The starting design is a nanobody with no reliably predicted position on its target, a response regulatory domain-containing protein from Mesotoga. All structures and binding effects described here are computed, not measured.

Target: MKILIVEDEKNIVLSLKLMLEKMGHDVVCTRSGVEALEISRKISPDLVLLDIVLPGMDGFLVCQAMRKESDTSKTPIIFISALSREEDIKKAFNAGANEYIVKPFTPEKIRETVEKWL

Starting design: DVQLQESGGGSVQAGGSLTLSCTASGLTLSRRLVGWYRQAPGKERELIATIGGYDGTWYKDSVQGRFIITRDNTGDNTKSTVTLQMNRLKPEDTAVYYCNTDNPGLGRLTWGQGTRVTVSS

Predicted structure:
């Protein structure tokens, strides 16, 4: 399966990439919301892990944009974020999120969530 | 005009289960964000579970693993029911439970009367 990671913190990207590659997935990473949309159109990922706080276009806008494009409108989108307030969680699901994971996360939580949506 | 109605509350012993239902008149709930909230005496109303238009679900840590939010769109997509299955209930789950929506364009509807849940030790 192809998984896109949209996250600007290198330690988090490395951790997620290692976990997912160990599960047998092909992983593509980007640190930019605009680049994430470009990559999504090119590779058609089977699942997206998406941070909210990104340089430029934030994760809410990325999610909304993917939902409006026919090629990505049904792609599973899992938010992974340090933000835990009700307002942020509701905004994610209004944007079209499938799941919301609050940082810090465990390998077990990532595996369970990815398997649920793939 | 548009109203949400909560039902299914009652009294139960600790460890028991209840299922709450959320229905709407004048509005379909299929593809809308719907949240379950609760308000214990003397406390603020808190969001405990939500289901989004793409069937994503979120649970507050205090209910994760015990409560299950679902949406039934069976048959006609113009009608749907959102339910909250509450298992392994604890006295601290005692509250009035409400459902509501926060979808863009509709905002949050006026709160209904809720449905009371009482969990005895």

Residues are numbered sequentially along each chain, without an antibody scheme. Each mutant changes the parent, meaning the best nanobody so far.

Problem 1. What does Arg32→Tyr + Gly53→Pro + Leu106→Arg, one change in each CDR loop, do to the starting design?

Solution. The mutant comes out ahead in the prediction and becomes the parent. It now has a defined pose, with Pro53 grazing the target's Phe93 and Asn94, while Tyr32 and Arg106 make no lasting contact. Proline may help by stiffening CDR2, but no single change can be credited.

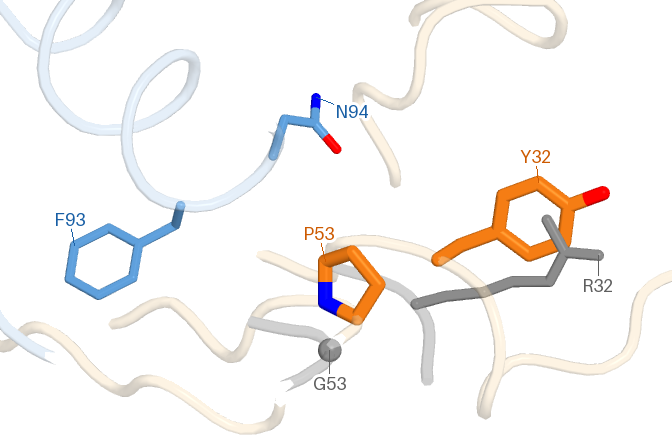
Gly53→Pro + Arg32→Tyr, with old side chains gray, new ones orange, and target Phe93 and Asn94 blue. The close-ups each come from a single predicted structure, whose polar contacts are dashed; the discussion ignores those that don't recur across predictions.

Problem 2. How does Asp102→Tyr + Asn103→Tyr in CDR3 fare?

Solution. It scores far below the parent and has no dependable pose. Asp102 formed a salt bridge with target Lys90 and a backbone hydrogen bond to target Asn94, which Asn103 only brushed. Tyrosine is bulky and neutral, so losing the charge pair is a likely cost.

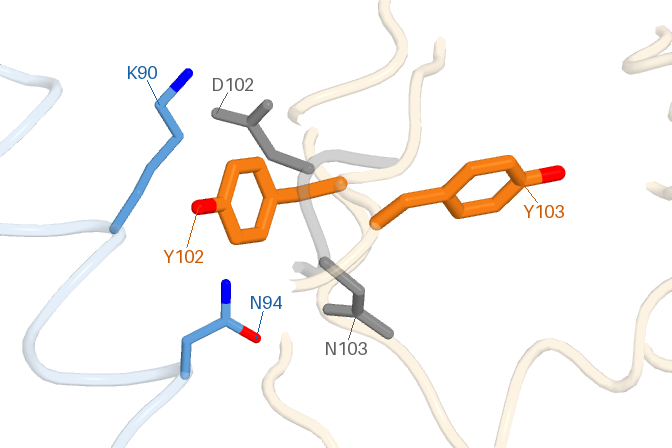
Asp102→Tyr + Asn103→Tyr overlaid on the parent's pose, with target Lys90 and Asn94.

Problem 3. What follows from Thr28→Ser in CDR1 with Pro104→Phe + Leu109→Ser in CDR3?

Solution. The mutant is predicted to bind far better, and all three changes are kept. Where Pro104 skimmed target Asn94, Phe104 lies against Lys90, Lys91 and Asn94 on the target's helix. An aromatic ring can cover the hydrocarbon stems of lysines, which plausibly explains the gain, as neither serine holds a contact.

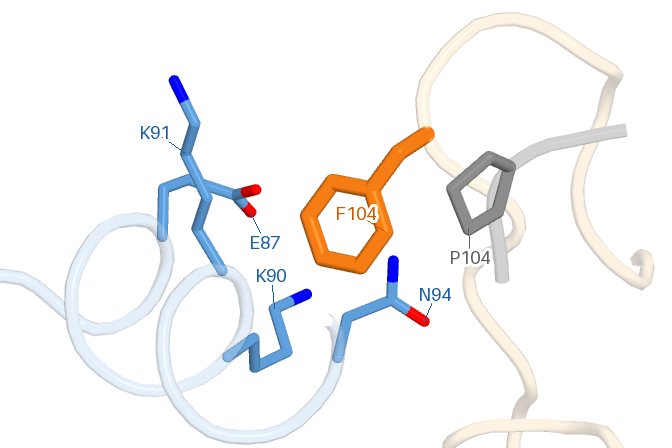
Pro104→Phe with target Glu87, Lys90, Lys91 and Asn94.

Problem 4. Does Asn103→Asp + Gly105→Asp in CDR3 help or hurt?

Solution. It scores above the parent and replaces it. Neither position engages the target steadily, before or after. However, the binder's Asp102 no longer sits close to target Glu87, so the benefit may be indirect relief of repulsion between negative charges.

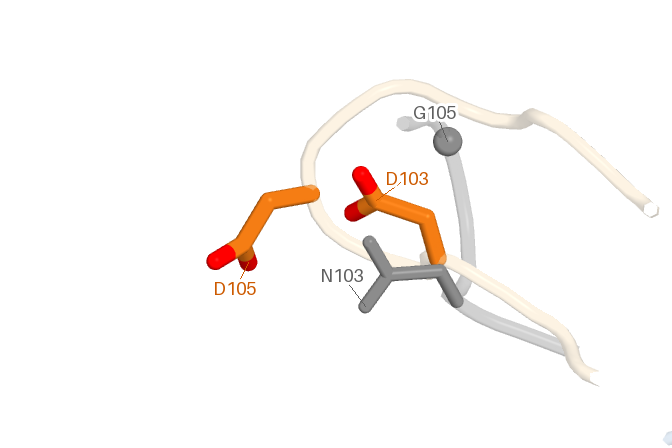
Asn103→Asp + Gly105→Asp, with no target residue near enough to draw.

Problem 5. How does Tyr54→Glu + Gly56→Leu + Asp102→Tyr, spanning CDR2 and CDR3, compare?

Solution. It falls far behind in the prediction, with no settled pose. In the parent, Tyr54 rests on target Arg67 and Gly96, and Gly56 lightly meets target Phe93, Ala97 and Asn98. The mutant removes a ring, adds bulk near the surface and gives up Asp102's salt bridge to target Lys90; any of these could be responsible.

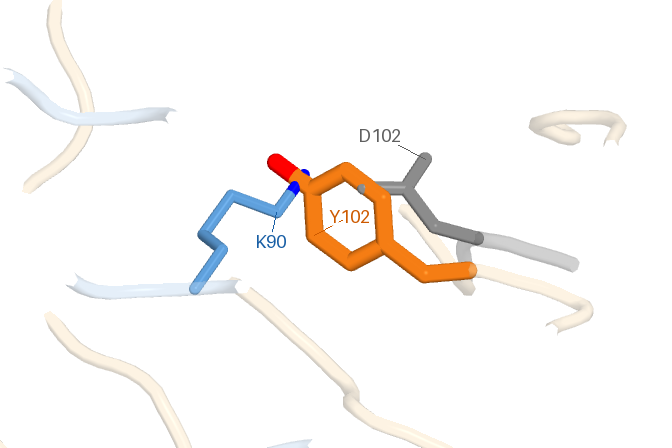
Asp102→Tyr overlaid on the parent's pose, with target Lys90.

Problem 6. What about Tyr54→His + Gly56→Glu, both in CDR2?

Solution. Predicted binding is far worse, and the pose becomes uncertain even with Asp102 intact. Histidine offers target Arg67 and Gly96 a smaller, more polar ring, while glutamate may not fit where glycine approached target Phe93.

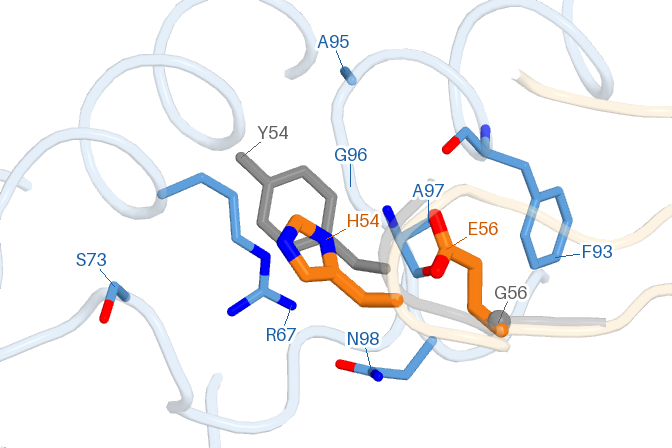
Tyr54→His + Gly56→Glu on the parent's pose, with target residues including Arg67, Phe93, Gly96 and Asn98.

Problem 7. Where does Leu33→Val in CDR1 with Pro53→Gly + Trp58→Arg in CDR2 land?

Solution. It scores far below the parent. Val33 keeps leucine's contacts with target Phe93 and Asn94 but misses Lys90, and Gly53 loses proline's packing on target Asn94. Arg58 still covers target Ile89 and Phe93. New hydrogen bonds involving backbone atoms link Arg58 to target Tyr100 and Tyr54 to target Asn98, but apparently cannot repay the lost nonpolar surface.

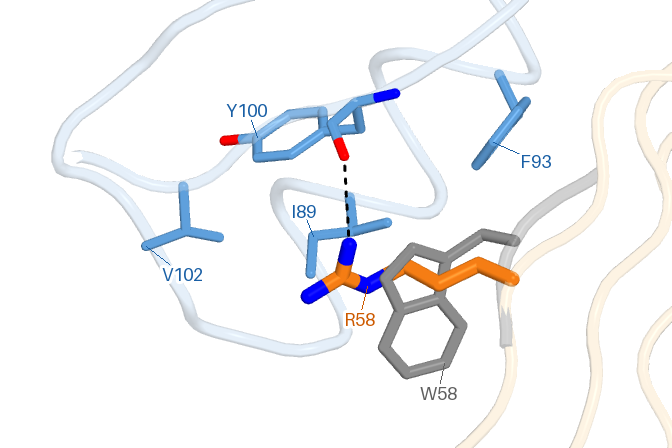
Trp58→Arg with target Ile89, Phe93, Tyr100 and Val102.

Problem 8. What is the effect of Phe104→Ala + Ser109→Leu in CDR3?

Solution. The mutant is predicted to bind far worse. Alanine loses the ring's contacts with target Lys90, Lys91 and Asn94, and the binder's Thr50 also slips off target Phe93. Position 109 has no steady contact either way, which points to Phe104 as the likelier contributor.

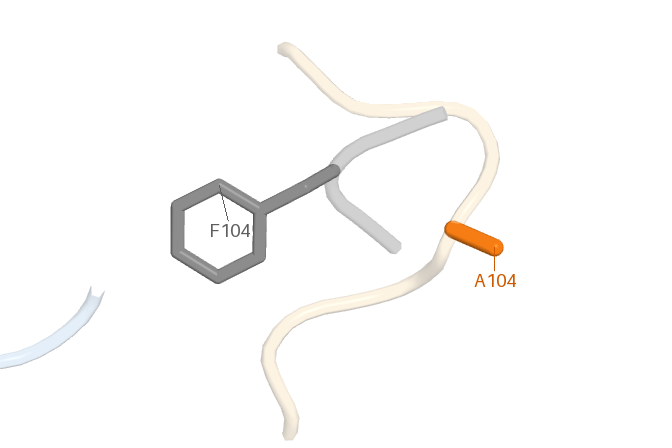
Phe104→Ala with the parent laid onto the mutant's pose and no target residue in drawing range.

Problem 9. How does CDR2 respond to Thr50→Phe + Gly56→Trp + Trp58→Val?

Solution. The design comes out far behind in the prediction and cannot be placed reliably. All three original residues border target Phe93, with Trp58 also on target Ile89. New rings at 50 and 56 may crowd this patch, while valine leaves less to cover it at 58.

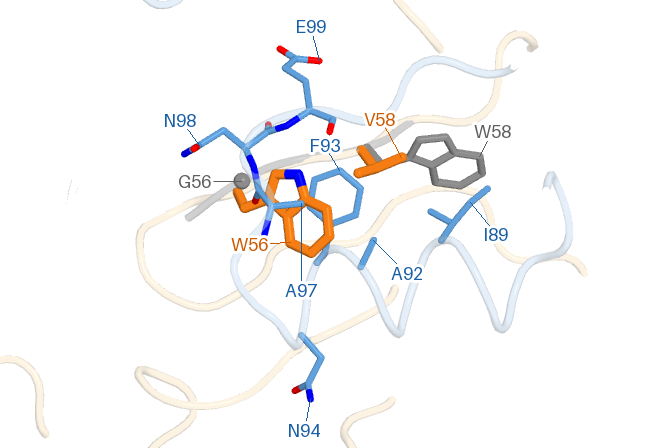
Gly56→Trp + Trp58→Val on the parent's pose, with target residues including Ile89, Phe93 and Asn98.

Problem 10. What happens with Leu33→Val in CDR1 and Asp105→Gly + Arg108→Leu in CDR3?

Solution. This mutant scores far below the parent. Val33 retains contact with target Lys90, Phe93 and Asn94, and positions 105 and 108 remain unengaged. Pro53 stops packing against target Asn94, while Tyr54 gains a backbone hydrogen bond to target Asn98. These modest shifts do not explain so large a drop.

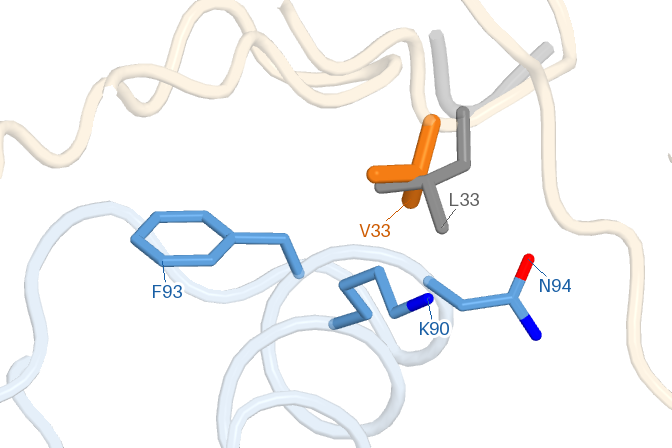
Leu33→Val with target Lys90, Phe93 and Asn94.

Problem 11. How does Leu33→Pro + Thr50→His + Thr57→Asp, across CDR1 and CDR2, perform?

Solution. It is predicted to bind far worse, and no clear pose emerges. Leu33 and Thr50 both pressed on target Phe93, while Thr57 grazed target Phe93, Asn98 and Glu99. Proline could distort the backbone, histidine could crowd the ring, and aspartate could repel the glutamate.

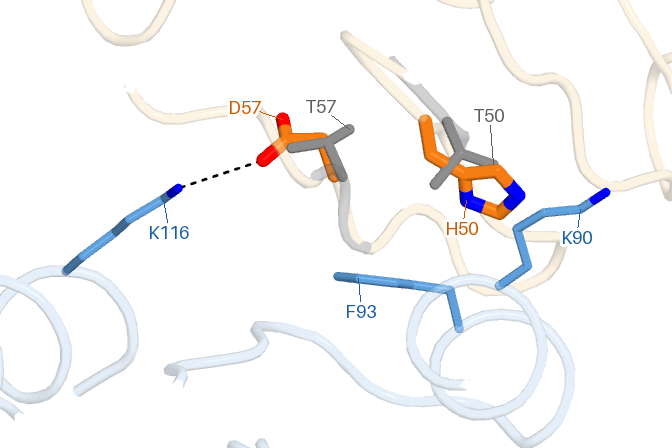
Thr57→Asp + Thr50→His with target Lys90, Phe93 and Lys116.

Problem 12. What comes of Trp58→Val in CDR2 with Asp102→Gln in CDR3?

Solution. The prediction puts it far behind. Val58 reaches target Phe93 but no longer Ile89, and neutral Gln102 offers target Lys90 a hydrogen bond in place of a salt bridge. The binder also loses Leu47's backbone hydrogen bond to target Glu86 and Thr50's packing on target Phe93. Both size and charge may matter here.

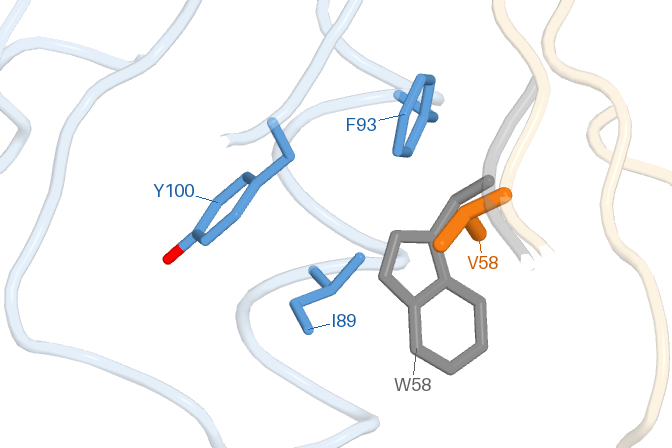
Trp58→Val with target Ile89, Phe93 and Tyr100.

Problem 13. Is Leu33→Met + Gly52→Arg, in CDR1 and CDR2, a gain or a loss?

Solution. It scores far below the parent, without a trustworthy pose. Gly52 just touched target Phe93, so a long, charged arginine may lack room. Methionine stays nonpolar but is more flexible than the leucine that lay across target Lys90, Phe93 and Asn94.

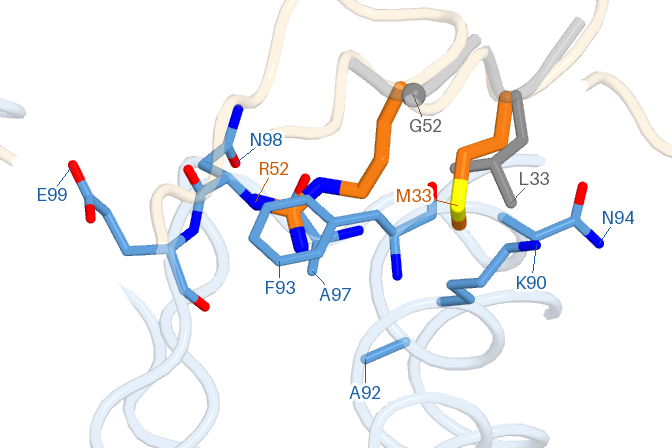
Leu33→Met + Gly52→Arg on the parent's pose, with target residues including Lys90, Phe93 and Asn94.

Problem 14. What does Gly56→Leu + Thr57→Gly do in CDR2?

Solution. Predicted binding is far worse, and the placement is unresolved. Both original residues lightly touched target Phe93 and Asn98. Shifting the glycine along by one position may fail because 56 itself needs glycine's small size or backbone freedom.

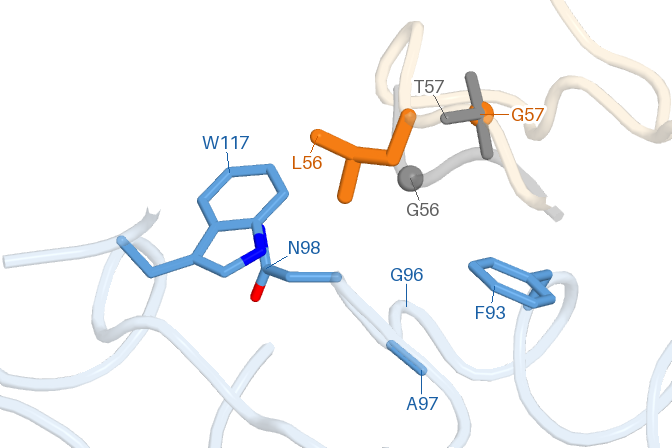
Gly56→Leu + Thr57→Gly with target Phe93, Gly96, Ala97, Asn98 and Trp117.

Problem 15. What does Arg31→Asn + Asp55→Gly do in CDR1 and CDR2?

Solution. The mutant comes out ahead in the prediction and becomes the parent. Neither position holds a target contact in either design, but neighbouring Tyr54 now also packs against target Ala95. Glycine at 55 may let the loop settle closer, though its effect cannot be separated from that of Asn31.

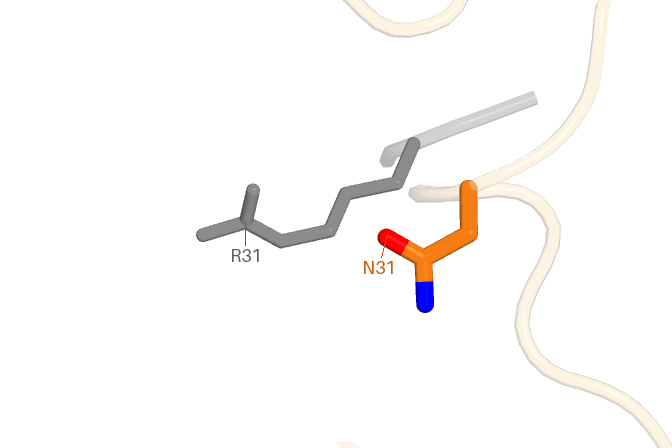
Arg31→Asn, with no target residue close enough to show.

Problem 16. How does Leu33→His + Gly56→Val, in the same two loops, compare?

Solution. It scores far below the parent and lacks a reliable pose. Histidine puts a polar ring where leucine fitted against target Lys90, Phe93 and Asn94. Branched valine may obstruct the loop's approach to target Ala97 and Asn98.

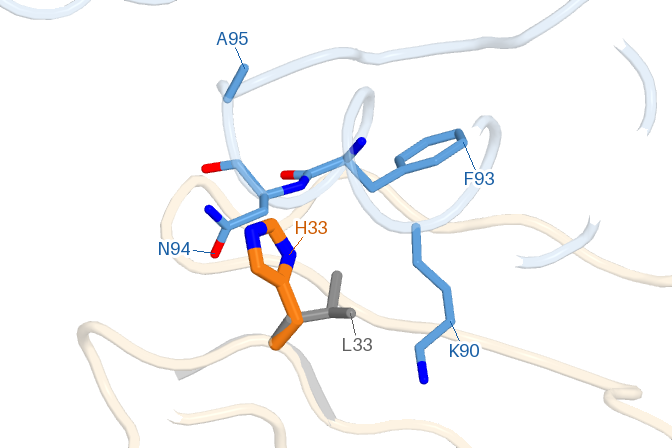
Leu33→His on the parent's pose, with target Lys90, Phe93, Asn94 and Ala95.

Problem 17. What results from Leu33→Asn + Gly56→Leu + Phe104→Leu, one change per CDR?

Solution. The mutant is predicted to bind far worse, with its position left uncertain. Leu33 and Phe104 both covered target Lys90 and Asn94, and polar asparagine and nonaromatic leucine probably do so less well. Added bulk at 56, beside target Phe93, is again a suspect.

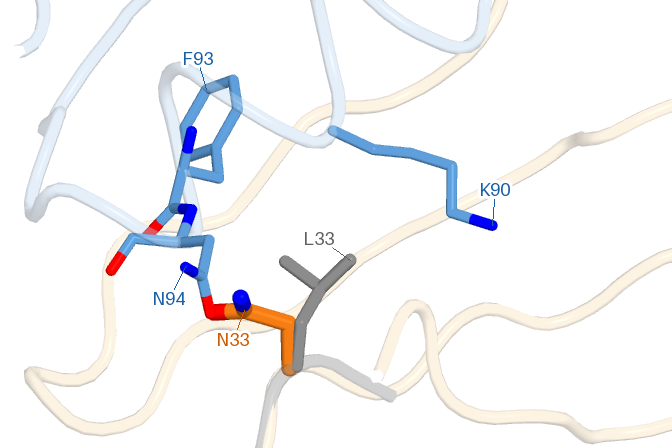
Leu33→Asn on the parent's pose, with target Lys90, Phe93 and Asn94.

The best design is the mutant from Problem 15, which also carries the changes from Problems 1, 3 and 4. It is predicted to bind far better than the start, with a confidently modelled interface.

Final design: DVQLQESGGGSVQAGGSLTLSCTASGLSLSNYLVGWYRQAPGKERELIATIGPYGGTWYKDSVQGRFIITRDNTGDNTKSTVTLQMNRLKPEDTAVYYCNTDDFDRGRSTWGQGTRVTVSS

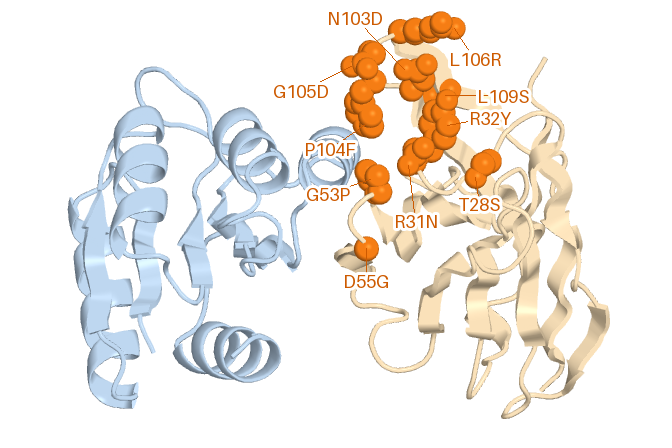
The final complex, with the target pale blue, the binder pale orange and side chains that differ from the start as orange spheres.

The predictions favor a binder that covers the target's helical stretch from Glu86 to Ala95. Target Lys90 is best met by a negative charge at binder position 102, supported by hydrogen bonds from the binder's Tyr37 and Asn100. Framework Leu47 packs against that lysine and target Glu86.

Around this polar centre, the favored side chains are mostly nonpolar or aromatic: Leu33 across target Lys90, Phe93 and Asn94; Trp58 on target Ile89 and Phe93; Phe104 along target Lys90, Lys91 and Asn94; and Tyr54 on target Arg67, Ala95 and Gly96. Compact Thr50 and Pro53 fill in against target Phe93 and Asn94, respectively.

The predictions argue against neutralizing binder position 102, shrinking the rings at 54, 58 or 104, replacing Leu33, or adding bulk at Thr50, Gly52 or Gly56. Because every mutant combines changes, each of these preferences remains an inference.